A tryptophan at the start of a helix marks one end of this site on a bacterial DUF433 domain-containing protein, and a cluster of acidic side chains marks the other. The binder is a nanobody. Every structure and every verdict on binding here comes from computation, not experiment.

Target sequence: MDEQELIERYIDLETDRYPGGRADARLREYGVPVWALIGQLRALDGNVDELARDYELPREAVEAALGYYRCNKEYIDARLLLNSA

Starting nanobody: QVQLQESGGGLVQAGGSLRLTCALSERDSEKGSLGWFRQPPGKEREFVASLLVATGYTHYTDSVKGRFTISRDNAENTLYLQMNSLKTEDTAVYYCAASLRPARGNIERYDYWGQGTQVTVSS

Here is the predicted structure of the unmutated complex.
Amino acid sequence: MDEQELIERYIDLETDRYPGGRADARLREYGVPVWALIGQLRALDGNVDELARDYELPREAVEAALGYYRCNKEYIDARLLLNSA
Amino acid sequence: QVQLQESGGGLVQAGGSLRLTCALSERDSEKGSLGWFRQPPGKEREFVASLLVATGYTHYTDSVKGRFTISRDNAENTLYLQMNSLKTEDTAVYYCAASLRPARGNIERYDYWGQGTQVTVSS
Repeated sequence: MDEQELIERYIDLETDRYPGGRADARLREYGVPVWALIGQLRALDGNVDELARDYELPREAVEAALGYYRCNKEYIDARLLLNSA
Repeated sequence: QVQLQESGGGLVQAGGSLRLTCALSERDSEKGSLGWFRQPPGKEREFVASLLVATGYTHYTDSVKGRFTISRDNAENTLYLQMNSLKTEDTAVYYCAASLRPARGNIERYDYWGQGTQVTVSS
């Protein structure tokens, strides 16, 4: 499946309703922010299968989040840097 | 192994607030979750809130969203649950828990548990 098709299927692209805009994009159905998935992926040393299993997500949903991240890297990275909790 | 000790429970009137504290004896897993669960009288233990250690991402059960806040003090190795606008249905024994892997609301994925603290909300 094409990366853009995965993004459109799994990522809620109507981000104008979120304060952070595209930095706060979430998986549709599941509600998990892309930044949370990317941050956890780093803690898992890049293991996408493990991330999908741990979050109980379809592998394609995780791949969609990665594709979105590649297209919005600066926004997602900035959002992660703001976390302190 | 990680030992967890809850405190801060008690009797409070509906509409009131309580802050639960969970002290962890050792550093939690960077890959895991910290969570709060509760067991209402006569019911099964249920998910309340979780925090992913690596990212700070928080997740809440619908019935507590906007009223409860999970947070962590890394320096003191302590997990908190701030409970505001308490309702009688919030009456339960509250447990803190830790997992080695991300768990969010999945109770079966939590590896370590505290003994619980009673919260009673009177009308």

Numbering runs sequentially along each chain rather than following an antibody scheme. All mutations are in the nanobody, and the starting sequence serves as the current lead until a design beats it.

## Design 1: Y57V

Would I regret ordering Y57V? Probably; predicted binding gets worse. The binder's Tyr57, in CDR2, lies against the target's Pro33, Trp35 and Ala36. Valine is presumably too short to cover that nonpolar patch, and the variant cannot be placed reliably.

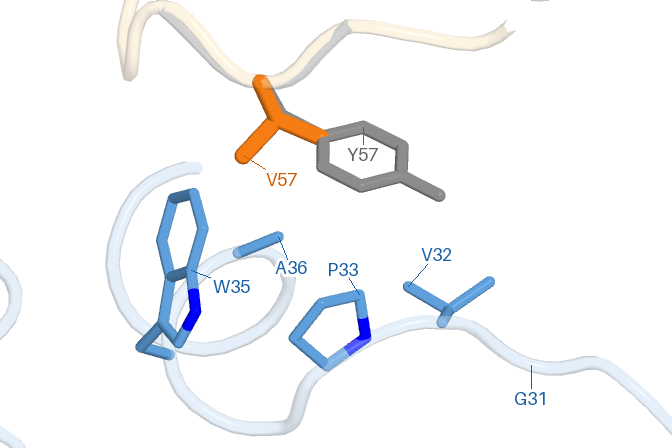
Y57V overlaid on the earlier pose near Pro33, Trp35 and Ala36, with the old side chain gray, the new one orange and target residues blue. The close-ups each come from a single predicted structure, whose polar contacts are dashed; the text counts only contacts that most of the models share.

## Design 2: T55I and R109W

Which way does predicted binding move with T55I and R109W? Downward, with the pose uncertain. In the lead, Thr55 of CDR2 rests on the target's Gly39 and makes a backbone hydrogen bond with its Asn83, while Arg109 of CDR3 pairs with the target's Asp54. Isoleucine adds bulk and tryptophan removes a charge, so either could be responsible.

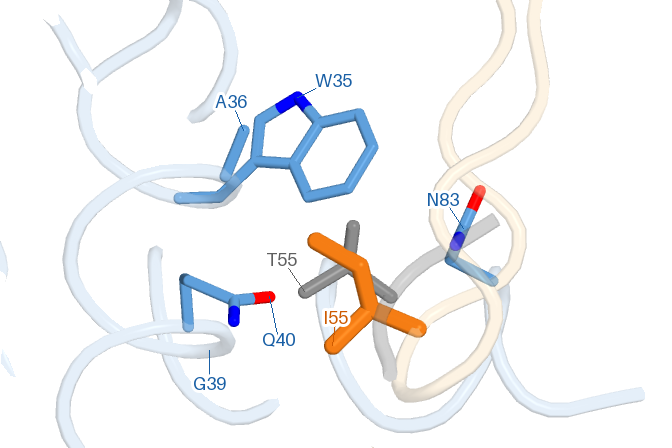
T55I beside the target's Gly39 and Asn83.

## Design 3: P102R

Would swapping the current lead for P102R improve our hit? No, it is a predicted setback. Pro102 in CDR3 nestles against the target's Gln40, Asp54 and Tyr55. Arginine might seem to suit the aspartate, but no dependable pose emerges. A long, charged side chain may fit this spot poorly.

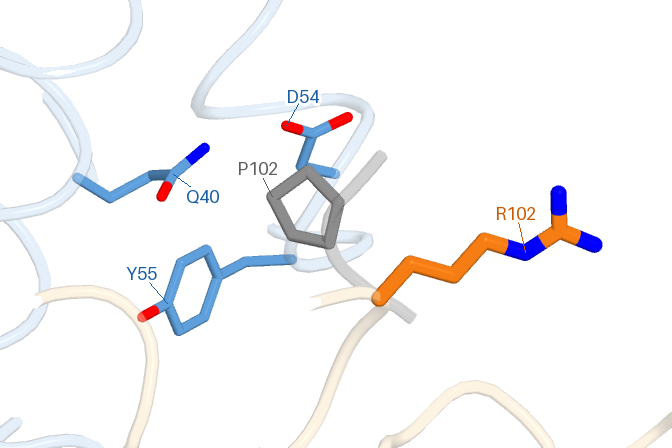
P102R near the target's Gln40, Asp54 and Tyr55.

## Design 4: K31T

Is K31T an order I'd regret? Not really; predicted binding is about unchanged. Lys31 in CDR1 leans on the target's Leu44 and makes a backbone hydrogen bond with its Gln40. The threonine variant's placement is uncertain, so whether those contacts survive is unknown. The lead stays.

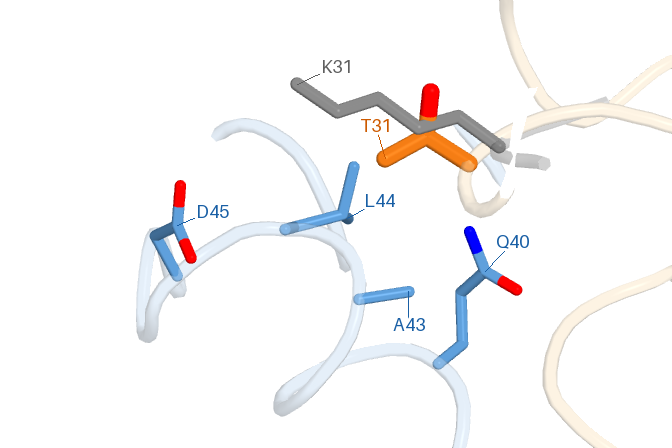
K31T next to the target's Gln40 and Leu44.

## Design 5: Y57H and R101Q

Where do Y57H and R101Q take predicted binding? Down, and the model settles on no clear pose. Histidine offers the target's Trp35 patch a smaller, more polar ring. Glutamine cannot form the salt bridges that Arg101 in CDR3 makes with the target's Glu50 and Asp54. Their effects cannot be separated.

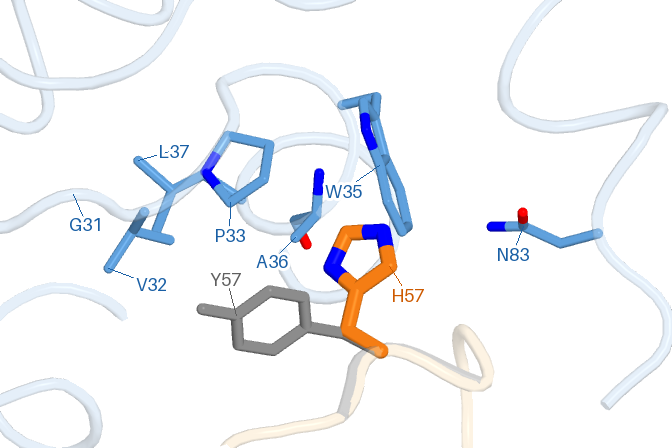
Y57H overlaid on the earlier pose by the target's Pro33, Trp35 and Ala36.

## Design 6: D28V and P102Y

Would trading the current lead for D28V with P102Y help? Yes, the predicted improvement is large, and this becomes the lead. Tyr102 keeps proline's contacts with the target's Asp54 and Tyr55, though not Gln40. The binder's Tyr57 now reaches the target's Tyr55, while its Leu52 loses that packing and its Lys31 loses the hydrogen bond.

Position 28 in CDR1 makes no lasting contact before or after. The new ring may pack better, or removing a negative charge may suit an acidic target, but neither mutation can be credited alone.

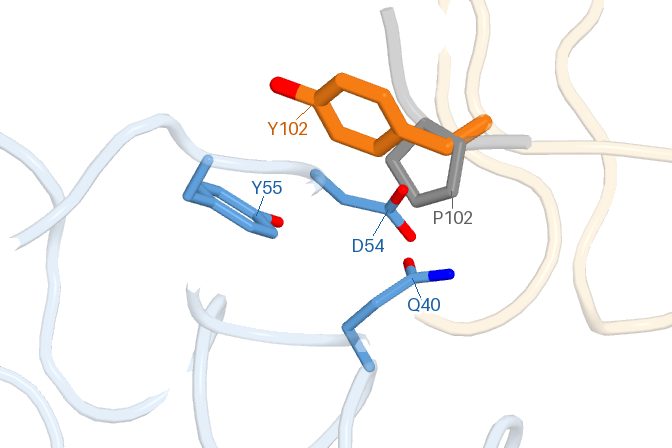
P102Y with the target's Gln40, Asp54 and Tyr55.

## Design 7: Y57F

Would ordering Y57F be a regret? Probably; predicted binding gets far worse. Phenylalanine still covers the target's Pro33, Trp35 and Ala36, but loses tyrosine's contacts with its Val32 and Tyr55. Only the hydroxyl is missing, so that group seems to extend or position the ring.

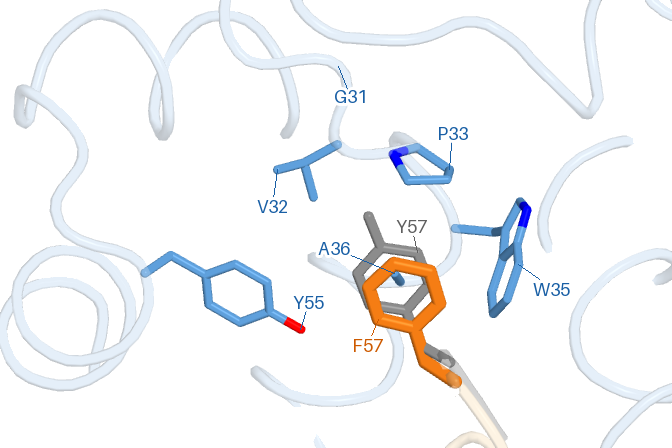
Y57F among the target's Val32, Pro33, Trp35, Ala36 and Tyr55.

## Design 8: Y57I and Y102F

In which direction do Y57I and Y102F move predicted binding? Downward. Ile57 retains only the target's Ala36 from tyrosine's broad footprint. Phe102 holds the target's Asp54 and Tyr55 and adds Gln40, and the binder's Lys31 picks up the target's Ala43. Lost coverage at position 57 is the likelier cause, though it is not isolated.

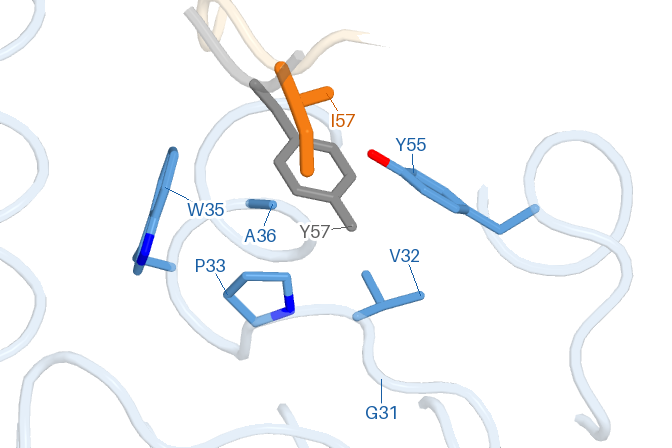
Y57I facing the target's Pro33, Trp35 and Ala36.

## Design 9: K31Q and T55L

Would K31Q with T55L make a better hit than the current lead? No, it is a large predicted setback, with no trustworthy pose. Glutamine replaces the lysine resting on the target's Leu44. Leucine replaces a threonine tucked against the target's Trp35, Ala36 and Gly39, where a larger side chain may lack room. Either mutation could contribute.

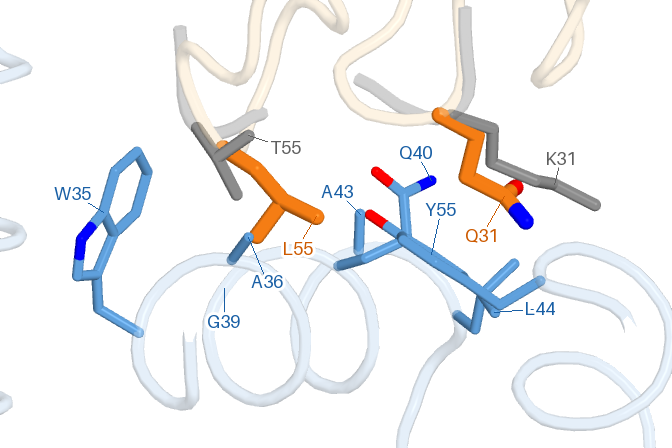
T55L and K31Q overlaid on the earlier pose along the target's Trp35, Gly39 and Leu44.

## Design 10: E30V

Is E30V one I'd regret? Probably; predicted binding weakens. Glu30 in CDR1 only grazes the target's Ala43, whereas valine sits against it, and the binder's Asn74 gains the target's Ala85. However, the binder's Tyr57 loses the target's Tyr55. Gains at the rim may not repay a shift at the center.

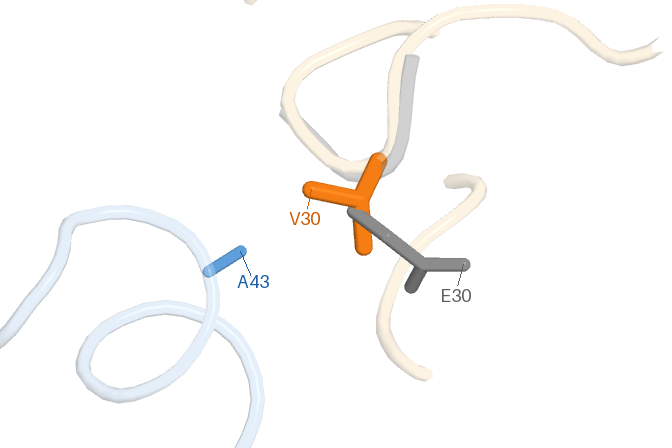
E30V beside the target's Ala43.

## Design 11: R104F

Which way does R104F send predicted binding? Sharply downward. Neither side chain at this CDR3 position touches the target consistently. The binder's Lys31 regains its hydrogen bond, and its Tyr57 loses the target's Tyr55. These contacts hardly explain so large a drop, though losing a positive charge near an acidic surface might.

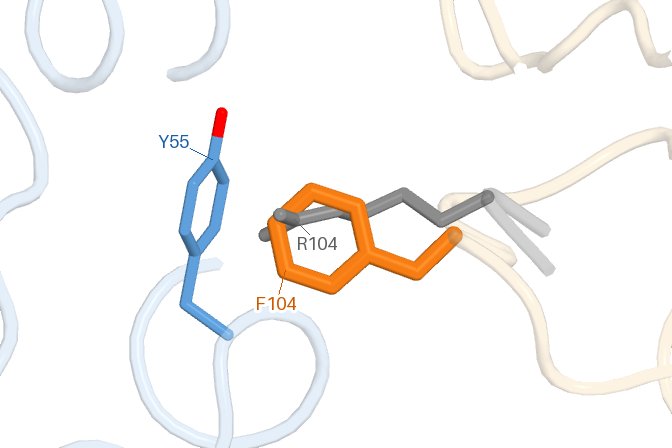
R104F near the target's Tyr55.

## Design 12: L100E and Y102L

Would switching to L100E with Y102L improve our hit? Yes, a predicted improvement, and the design takes the lead. Leu102 fits against the target's Gln40 as well as Asp54 and Tyr55, while position 100 in CDR3 has no stable contact either way.

The binder's Arg104 now lies on the target's Tyr55, which its Tyr57 leaves. Its Arg109 hydrogen-bonds to the backbone of the target's Asp54, and its Lys31 recovers the backbone hydrogen bond. CDR3 may be seating better, through either mutation or both.

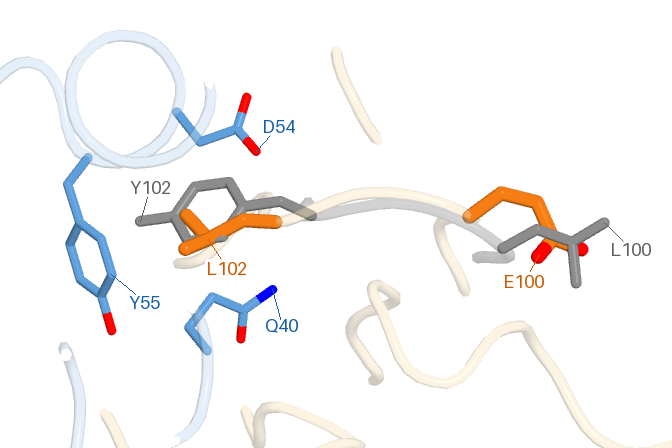
Y102L and L100E with the target's Gln40, Asp54 and Tyr55.

## Design 13: K31R

Would I regret choosing K31R? Not really; predicted binding stays about level. Arginine keeps lysine's contacts, adds a hydrogen bond to the backbone of the target's Ala43, and forms salt bridges with its Asp45 and Glu50. Exposed charge pairs compete with water, which may be why they bring no clear gain. Lysine stays.

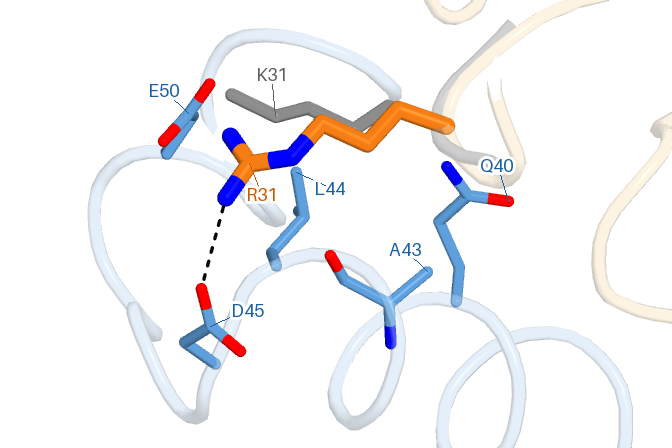
K31R among the target's Gln40, Ala43, Leu44, Asp45 and Glu50.

## Design 14: Y57R

Where does predicted binding go with Y57R? Far down, and the pose becomes unreliable. Arginine has the length to reach the target's Pro33, Trp35 and Ala36, but a flexible, charged chain is probably a poor substitute for a ring on this nonpolar surface.

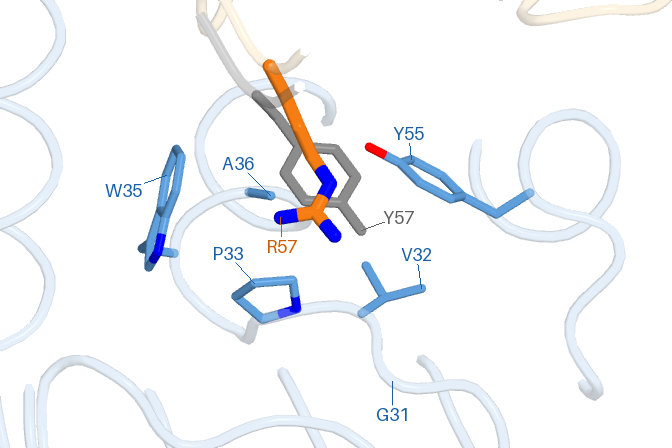
Y57R by the target's Pro33, Trp35 and Ala36.

## Design 15: L52A

Would replacing the current lead with L52A improve our hit? Yes, predicted binding improves, and the mutation is kept. Leu52 in CDR2 merely brushes the target's Gln40 and Tyr55, and alanine brushes only Gln40. The binder's Tyr57 regains the target's Tyr55, and its Arg101 gains a salt bridge to the target's Glu50 and contact with Asp54. Trimming the leucine seems to let other residues settle closer.

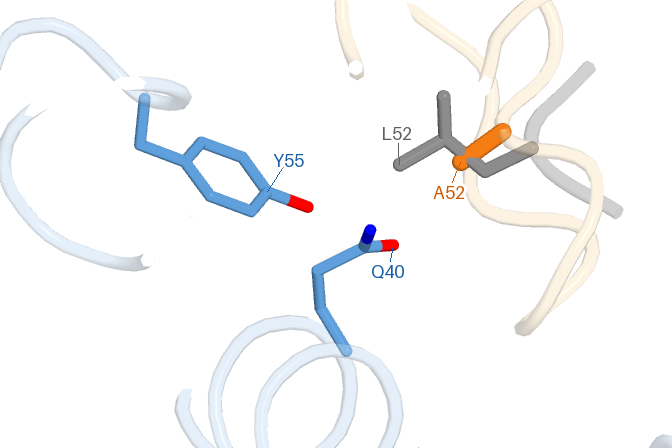
L52A near the target's Gln40 and Tyr55.

## Design 16: K31Y

Is K31Y an order I'd come to regret? Probably; predicted binding falls steeply, and the variant has no convincing placement. Lysine contacts the target's Gln40 and Leu44, and a rigid ring may not fit there. Since threonine and arginine each roughly match lysine, shape is a likelier explanation than charge alone.

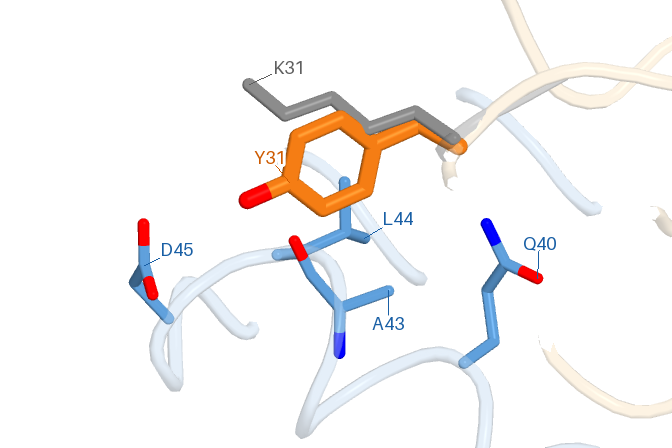
K31Y overlaid on the earlier pose beside the target's Gln40 and Leu44.

## What the target wants

The best design is design 15, which carries D28V, L52A, L100E and P102L. It is predicted to bind far better than the start, with a confidently modelled interface.

Final nanobody: QVQLQESGGGLVQAGGSLRLTCALSERVSEKGSLGWFRQPPGKEREFVASLAVATGYTHYTDSVKGRFTISRDNAENTLYLQMNSLKTEDTAVYYCAASERLARGNIERYDYWGQGTQVTVSS

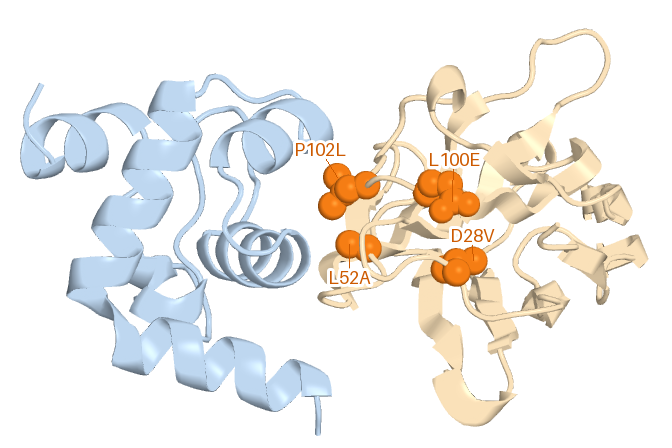
The final complex, with the target pale blue, the binder pale orange and the side chains that differ from the start as orange spheres.

The predictions most clearly favor tyrosine at binder position 57, spread across the target's Pro33, Trp35, Ala36 and Tyr55. Valine, arginine and even phenylalanine do worse. Nearby, they favor a small residue at 52 and keeping Thr55 against the target's Gly39, although larger residues at 55 appear only alongside other mutations.

In CDR3, the favored designs put an uncharged packing residue such as leucine at 102, against the target's Gln40, Asp54 and Tyr55. Around it, the binder's Arg101 and Arg109 meet the target's acidic Glu50, Asp54 and Glu56, its Asn106 hydrogen-bonds to Glu56, and its Arg104 holds the target's Tyr55. In CDR1, lysine or arginine suits position 31.

The predictions argue against arginine at 102, phenylalanine at 104, tyrosine at 31 and valine at 30, and against assuming that extra contacts at the rim mean tighter binding.